A phenylalanine sits at the very end of the small ribosomal subunit protein uS8 from Gammaproteobacteria, offering an aromatic ring to anything that docks nearby. Around it lie lysines, hydrophobic side chains and a glycine-rich loop. Our starting design, a 79-residue minibinder, meets this site with its second and third helices.

Target: MSMQDPISDMISRVKNAQSRGHKEVLFNSSKIKLGICKVLESKGYIKQVEVIGEKPKEEIKVILKYFEDAPVIKEFNRASKPGLRKYFSFDQIPLVKGGLGTAIMTTSKGIISSDQAKKEKLGGELICTVF

Starting binder: SEEERRRLREELERIAREFIEELRREPEKLEEIERRFVEAVKRLFSDLPDDDELRTFGRRMAWILYELWEKAVEEVRRR

Co-folded model of the target and the binder:
Amino acid sequence: MSMQDPISDMISRVKNAQSRGHKEVLFNSSKIKLGICKVLESKGYIKQVEVIGEKPKEEIKVILKYFEDAPVIKEFNRASKPGLRKYFSFDQIPLVKGGLGTAIMTTSKGIISSDQAKKEKLGGELICTVF
Amino acid sequence: SEEERRRLREELERIAREFIEELRREPEKLEEIERRFVEAVKRLFSDLPDDDELRTFGRRMAWILYELWEKAVEEVRRR
């Protein structure tokens, strides 16, 4: 578990909470974390995301989604890491499960899904993938 | 809604069966066939009503069917 990679920490917290069947999970807020969670919400991987508390101690609360007692998120993986960043043009973004999953990108217009990045012809850094 | 899930399941299963059979016949065209398989699934999902439970069911079905696809790909690559 890397304390130098807050995004990997968030991913681990979400996956651990799902494996335990928890209704929700909390972690420290940041712009990148919130952007990732908003993409997850819009794609239907989580039920809800909200920011709670006040600066400088804001937290993100994620309401997890399950279907027939199984987590909706099957895979949630870190792609770009400190020391090995992965950048792609809009037409070279890797497909997740042939295109049925989602890659989450940082771009000049913020944190968006691979589908949105392709539609808007925006390249950027591949943060993580979800399926 | 139960009828809707049944119809969606039947359509998704038909799509997977058709494309897996094509892959077994023409494994050298794997990339093209996979692209068309995914496009067919996505097209079916684009026509779904705004019903979170139905869309979540569809995602679960697509996950199961993509696992079957991956096993078929593994099978043809060993040959």

Every structure and outcome here is computed, and nothing has been measured. Each step edits the binder's best version so far, called the current lead.

## Step 1: F57→Y

Rank F57→Y against the starting design: which binds the target more strongly?

Prediction: Neither; they look equivalent. Binder position 57, on helix 3, rests against target F67 with either ring, and the added hydroxyl finds no partner. Elsewhere, binder Y66 loses its hydrogen bond to the backbone of target G98. The starting design remains the current lead.

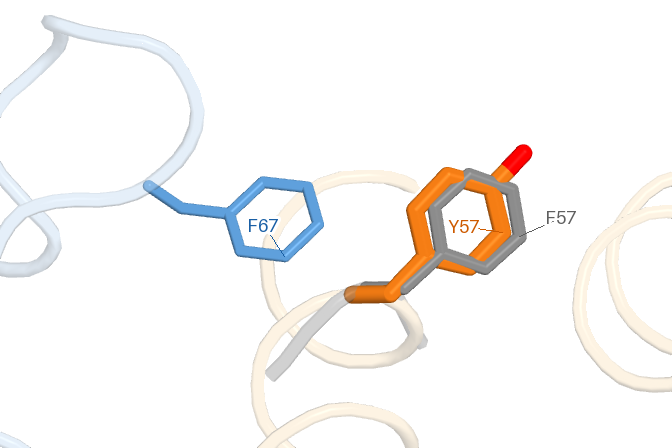
F57→Y beside target F67, with the old side chain in gray, the new one in orange and target residues in blue. Each close-up shows one of several predicted models, with close polar atoms joined by dashes; the text follows the consensus of the predictions, so the two can differ.

## Step 2: W63→D

What does W63→D do to the strength of the complex?

Prediction: It weakens it greatly. The tryptophan on helix 3 lies against target K74 and F131, a good setting for a broad aromatic ring. With aspartate, the binder can no longer be placed reliably, probably because a short, charged side chain cannot replace that surface. W63 stays.

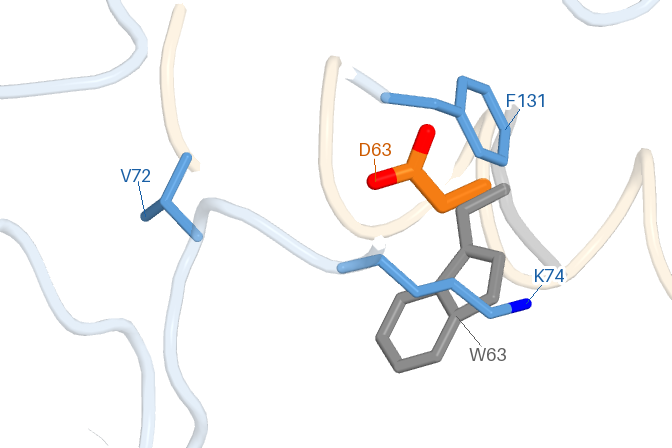
W63→D with target V72, K74 and F131.

## Step 3: E53→L

Is E53→L expected to strengthen or weaken binding?

Prediction: Neither; binding stays about the same. The glutamate on helix 3 only grazes target F67, whereas leucine settles against it. Hydrogen bonds elsewhere are both gained and lost, so a new hydrophobic contact need not improve the whole interface. The edit is dropped.

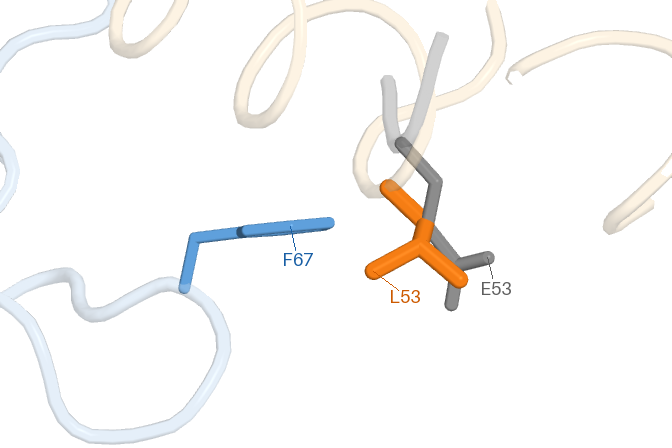
E53→L next to target F67.

## Step 4: E34→F and Y66→W

Claim: E34→F with Y66→W gives a better predicted binder than the current lead. Agree or disagree?

Prediction: Agree, it binds better. On helix 2, a glutamate that hardly reaches target G98 becomes a ring lying against target K97 and G98. On helix 3, position 66 gives up target G98 and L100, including a backbone hydrogen bond, but keeps target K97 and reaches F131.

Aromatic rings plausibly suit the exposed backbone of a glycine and the hydrocarbon stem of a lysine. Neither edit can take the credit alone, and both are carried forward.

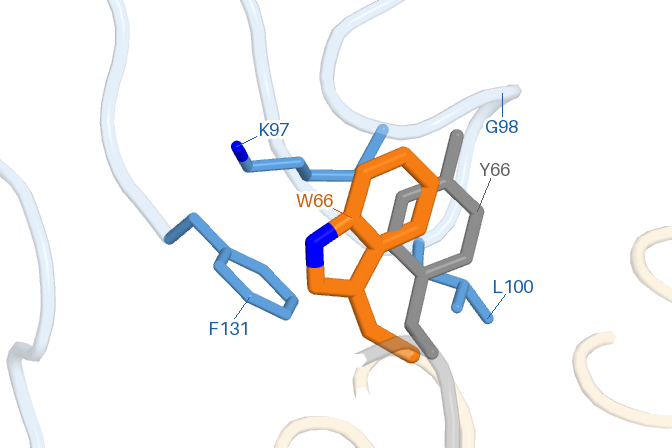
Y66→W among target K97, G98, L100 and F131.

## Step 5: V38→M and E67→Q

Would you rate V38→M with E67→Q as positive, negative or null for affinity?

Prediction: Null, most likely. Methionine on helix 2 keeps valine's contacts with target G98 and L100 but loses G99. Glutamine on helix 3 gives up a salt bridge to target K74. That bridge seems dispensable, although the edits could be offsetting each other. Neither is kept.

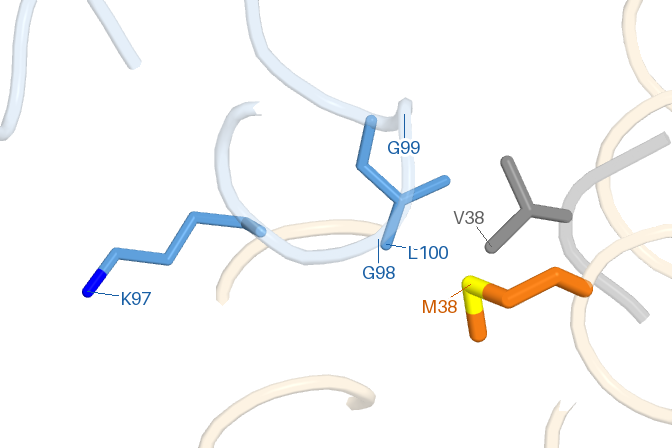
V38→M by target K97, G98, G99 and L100.

## Step 6: R59→F and W63→Y

Rank R59→F with W63→Y against the current lead: which binds more strongly?

Prediction: The two look equivalent. Binder R59 hydrogen-bonds to target Y45 and the backbones of target K43 and L100. Phenylalanine forfeits those bonds but lies against target K43, G44, Y45 and V72. Tyrosine at 63 holds on to target K74 and F131, while losing the contacts that tryptophan makes with target P71 and V72 in the current lead. Gains and losses may cancel, and the pair is set aside.

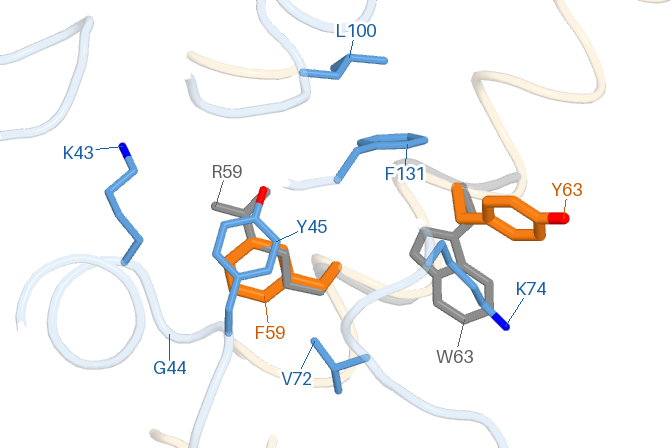
R59→F and W63→Y with target K43, G44, Y45, V72, K74, L100 and F131.

## Step 7: W66→Q

What does W66→Q do to the strength of the complex?

Prediction: It weakens it sharply. Glutamine still touches target K97 and F131, so the identity of its neighbours does not explain the drop. A slim polar side chain probably covers them much less well than a ring. Binder D52 also loses a salt bridge to target K47. W66 stays.

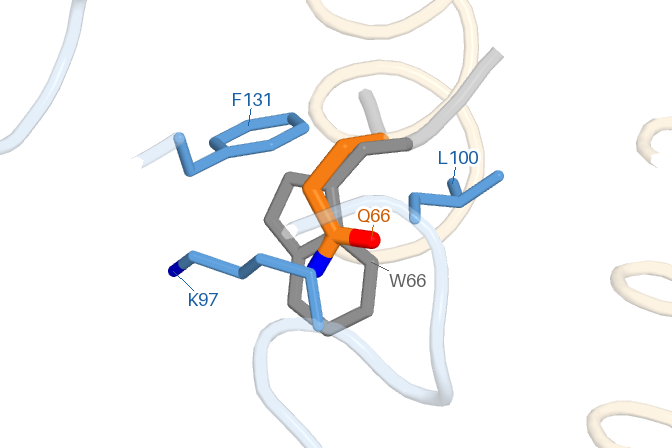
W66→Q near target K97, L100 and F131.

## Step 8: A62→G

Is A62→G expected to strengthen or weaken binding?

Prediction: It weakens binding. Both residues only brush target L100 and F131, so the contacts offer no explanation. Alanine favors a helix and glycine is far more flexible, which suggests a less stable helix 3. The current lead keeps alanine.

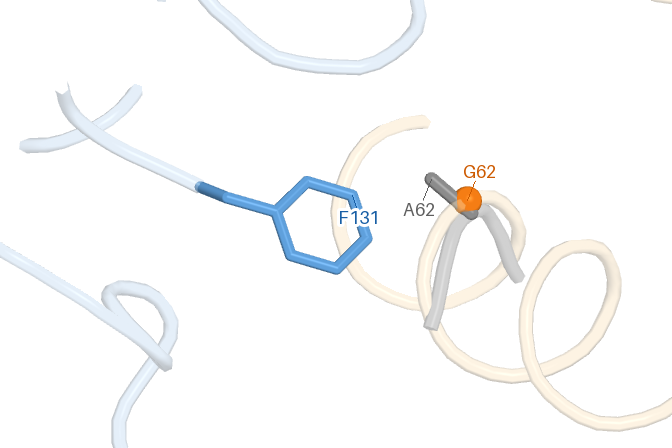
A62→G near target F131.

## Step 9: F57→S

Claim: F57→S improves predicted binding over the current lead. Agree or disagree?

Prediction: Disagree; it's about equal. Serine loses the ring's contact with target F67, while binder R55 and R59 pick up contacts with target G44. The ring at 57 appears to matter less than its place in the interface suggests. With nothing gained overall, F57 stays.

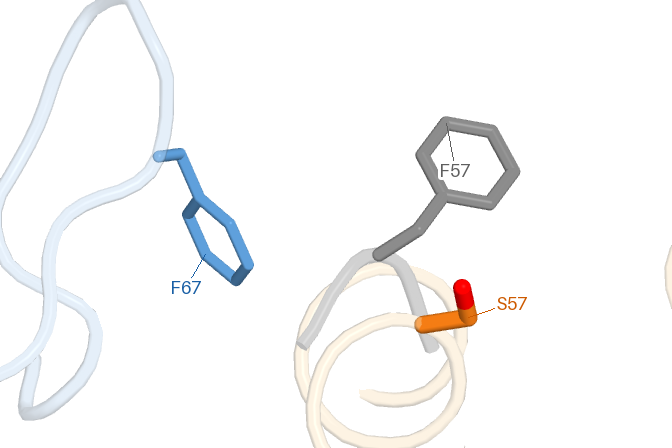
F57→S beside target F67.

## Step 10: T56→I

Is T56→I positive, negative or null for affinity?

Prediction: Strongly negative, most likely. The threonine on helix 3 hydrogen-bonds to target K65 and nestles against target F67. With isoleucine, no dependable bound arrangement emerges. The missing hydroxyl, the extra bulk or both could be responsible, and the edit is discarded.

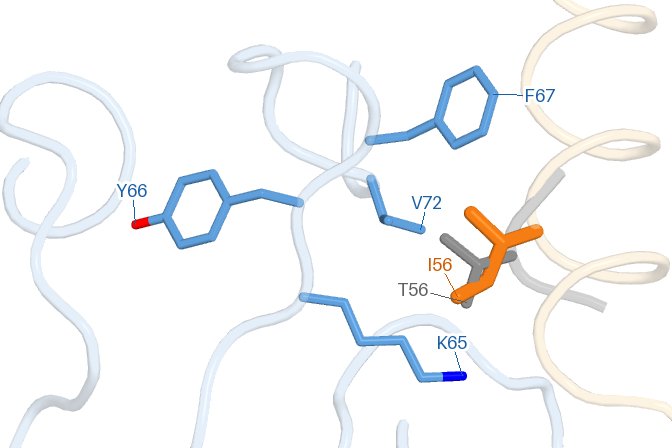
T56→I among target K65, Y66, F67 and V72.

## Step 11: R60→M

Rank R60→M against the current lead: which binds more strongly?

Prediction: The variant appears stronger. Arginine at this helix 3 position leans only on target F67, while methionine also reaches target V72 and K74. A flexible, uncharged side chain probably fits this greasy patch better, and it removes a positive charge near the target's lysine. M60 joins the current lead.

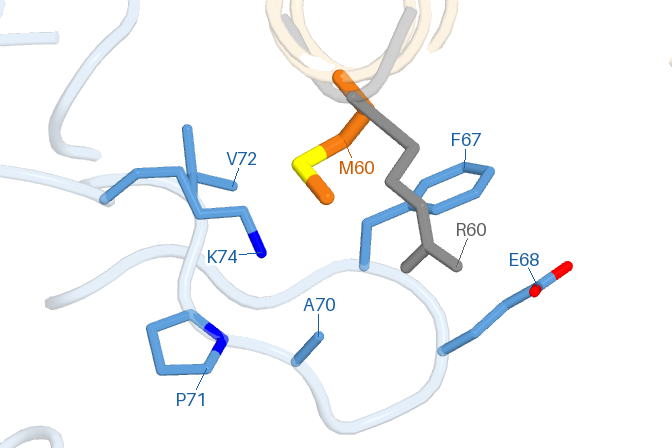
R60→M with target F67, E68, A70, P71, V72 and K74.

## Step 12: R59→L

What does R59→L do to the strength of the complex?

Prediction: It strengthens it. Leucine surrenders arginine's hydrogen bonds to target K43, Y45 and L100, but stays against target Y45 and V72 and adds G44. Burying a charged group means stripping away its water, and those bonds may not have repaid the cost. L59 is carried forward.

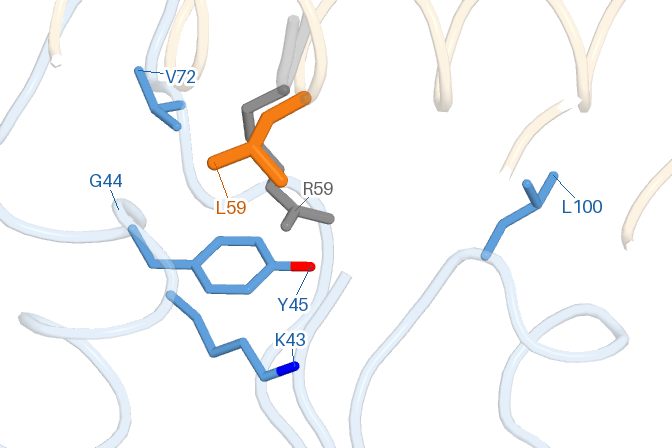
R59→L among target K43, G44, Y45, V72 and L100.

## Step 13: A62→D

Should we expect A62→D to strengthen or weaken binding?

Prediction: It weakens binding. Aspartate presses on target L100, which alanine only skims, and binder K42 gains a hydrogen bond to the backbone of target G99. The added contacts may be outweighed by a charge beside hydrophobic residues, or by aspartate's poor fit in a helix. A62 stays.

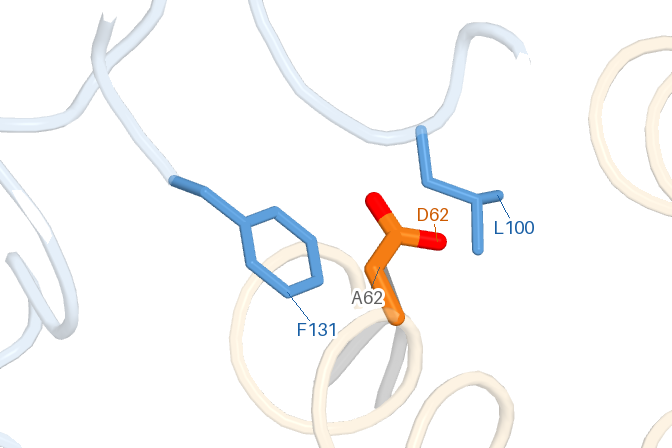
A62→D near target L100 and F131.

## Step 14: D52→W and F57→Y

Claim: D52→W with F57→Y is a better predicted binder than the current lead. Agree or disagree?

Prediction: Disagree; it binds worse. Tryptophan on helix 3 lies along target K47 and K65 but loses aspartate's salt bridge to the latter. Position 57 still meets target F67. Since F57→Y alone is neutral in step 1, the lost charge pairing is the likelier cause, though that comparison uses an earlier design. Both edits are dropped.

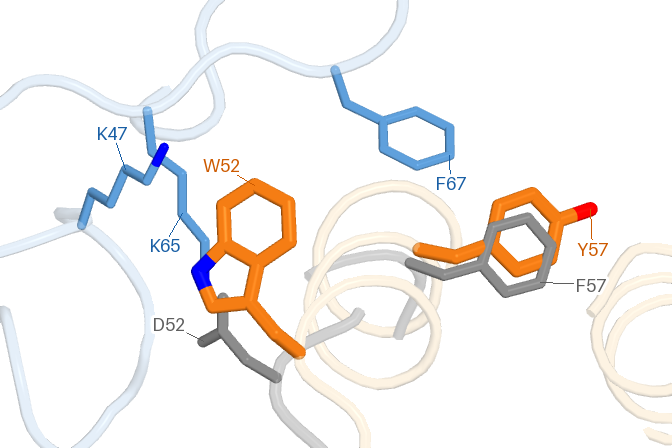
D52→W and F57→Y with target K47, K65 and F67.

## Step 15: F57→L and L59→A

How does F57→L with L59→A rate for affinity: positive, negative or null?

Prediction: Negative, most likely, and by a wide margin. Leucine at 57 maintains contact with target F67. Alanine at 59, however, loses target G44 and Y45 and scarcely reaches V72, and binder R55 loses its hydrogen bond to the backbone of target S42. Given the tolerance of position 57 so far, the space left at 59 is the main suspect. Neither edit is kept.

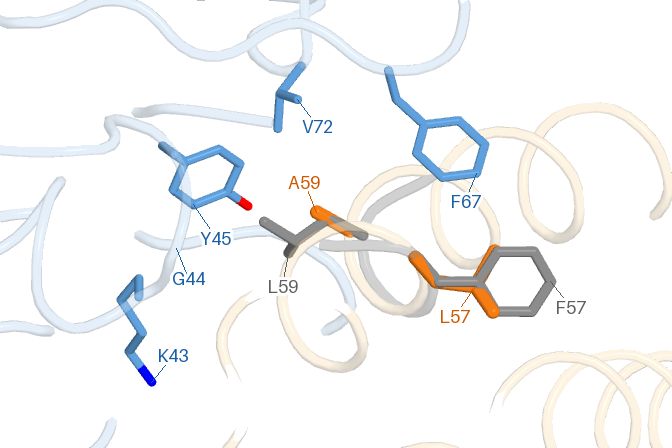
L59→A and F57→L with target K43, G44, Y45, F67 and V72.

## Step 16: W66→F

Rank W66→F against the current lead: which binds more strongly?

Prediction: Neither stands out. Phenylalanine preserves the contacts with target K97 and F131 and adds target L100. Set beside the glutamine of step 7, this suggests that an aromatic face matters more than tryptophan itself. The current lead keeps W66.

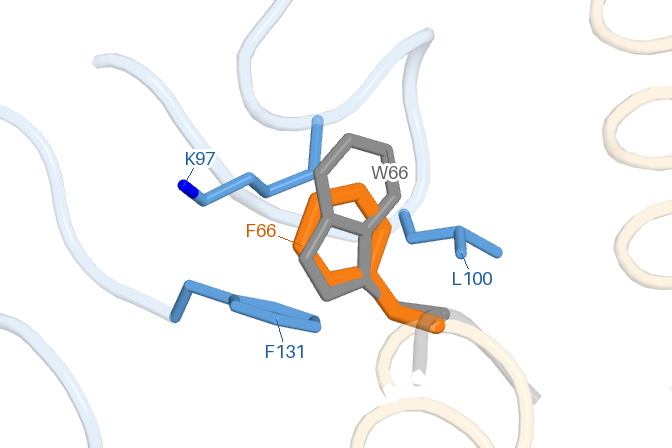
W66→F near target K97, L100 and F131.

## Step 17: T56→L and A62→E

What do T56→L and A62→E together do to the strength of the complex?

Prediction: They weaken it severely, leaving the binder's placement uncertain. Leucine cannot make threonine's hydrogen bond to target K65, and glutamate brings bulk and charge to where alanine sits lightly by target L100 and F131. Related single edits fare poorly at both positions, so either could be to blame. The pair is rejected.

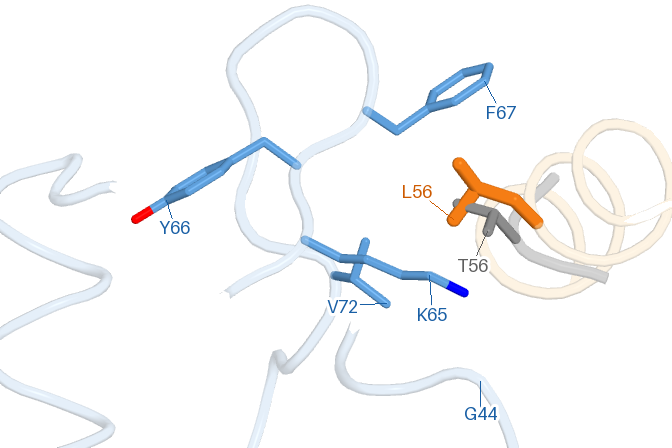
T56→L among target G44, K65, Y66, F67 and V72.

## Step 18: F57→L and A62→L

Is F57→L with A62→L expected to strengthen or weaken binding?

Prediction: The pair weakens binding. Position 57 again keeps its contact with target F67, while leucine at 62 sits against target F131, which alanine hardly touches. The larger side chain may crowd the interface, although it is never tested alone. The current lead is unchanged.

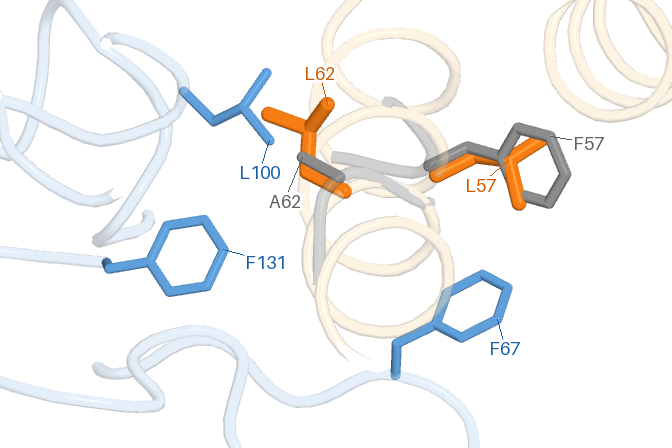
A62→L and F57→L with target F67, L100 and F131.

## Step 19: V38→P

Claim: V38→P gives better predicted binding than the current lead. Agree or disagree?

Prediction: Disagree; it binds far worse. Proline retains valine's contacts with target G98 and L100 but loses G99, and binder F34 slips off target K97. Proline cannot donate a backbone hydrogen bond, so it probably distorts helix 2 where it meets the target's loop. V38 stays.

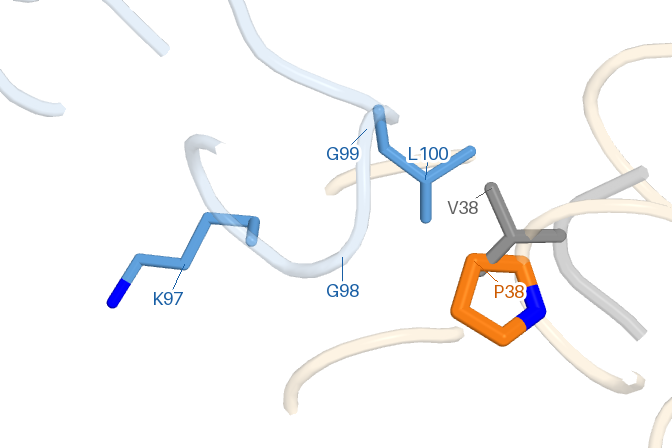
V38→P by target K97, G98, G99 and L100.

## What this target wants

The best design is the lead from step 12. It carries E34→F, R59→L, R60→M and Y66→W, and is predicted to bind far better than the start.

Final binder: SEEERRRLREELERIAREFIEELRREPEKLEEIFRRFVEAVKRLFSDLPDDDELRTFGLMMAWILWELWEKAVEEVRRR

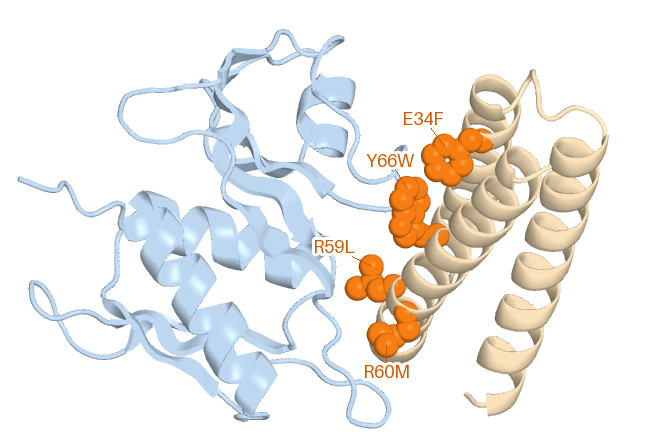
The final complex, with the target in pale blue, the binder in pale orange and side chains that differ from the start as orange spheres.

The predictions favor a hydrophobic face on binder helix 3. Leucine at 59 covers target G44, Y45 and V72, and methionine at 60 spans target F67, V72 and K74, each doing better than arginine. Aromatic rings at binder positions 63 and 66 meet the target's terminal F131 along with its K74 and K97, respectively. On helix 2, binder F34, V38 and V41 cover the target loop from K97 to L100, though F34 is tested only together with W66.

Polar side chains are favored around target K65, which takes a hydrogen bond from binder T56 and a salt bridge from binder D52. Alanine is the best of the residues tried at binder position 62, while position 57 accepts tyrosine or serine without a clear change.

The predictions argue against trading the binder's rings at 63 or 66 for smaller polar residues, putting a bulkier hydrophobe at 56, or placing glycine at 62 or proline at 38 within the helices. Charge at 62 is also disfavored, and paired edits suggest avoiding bulk there, a tiny side chain at 59 and the loss of the acid at 52.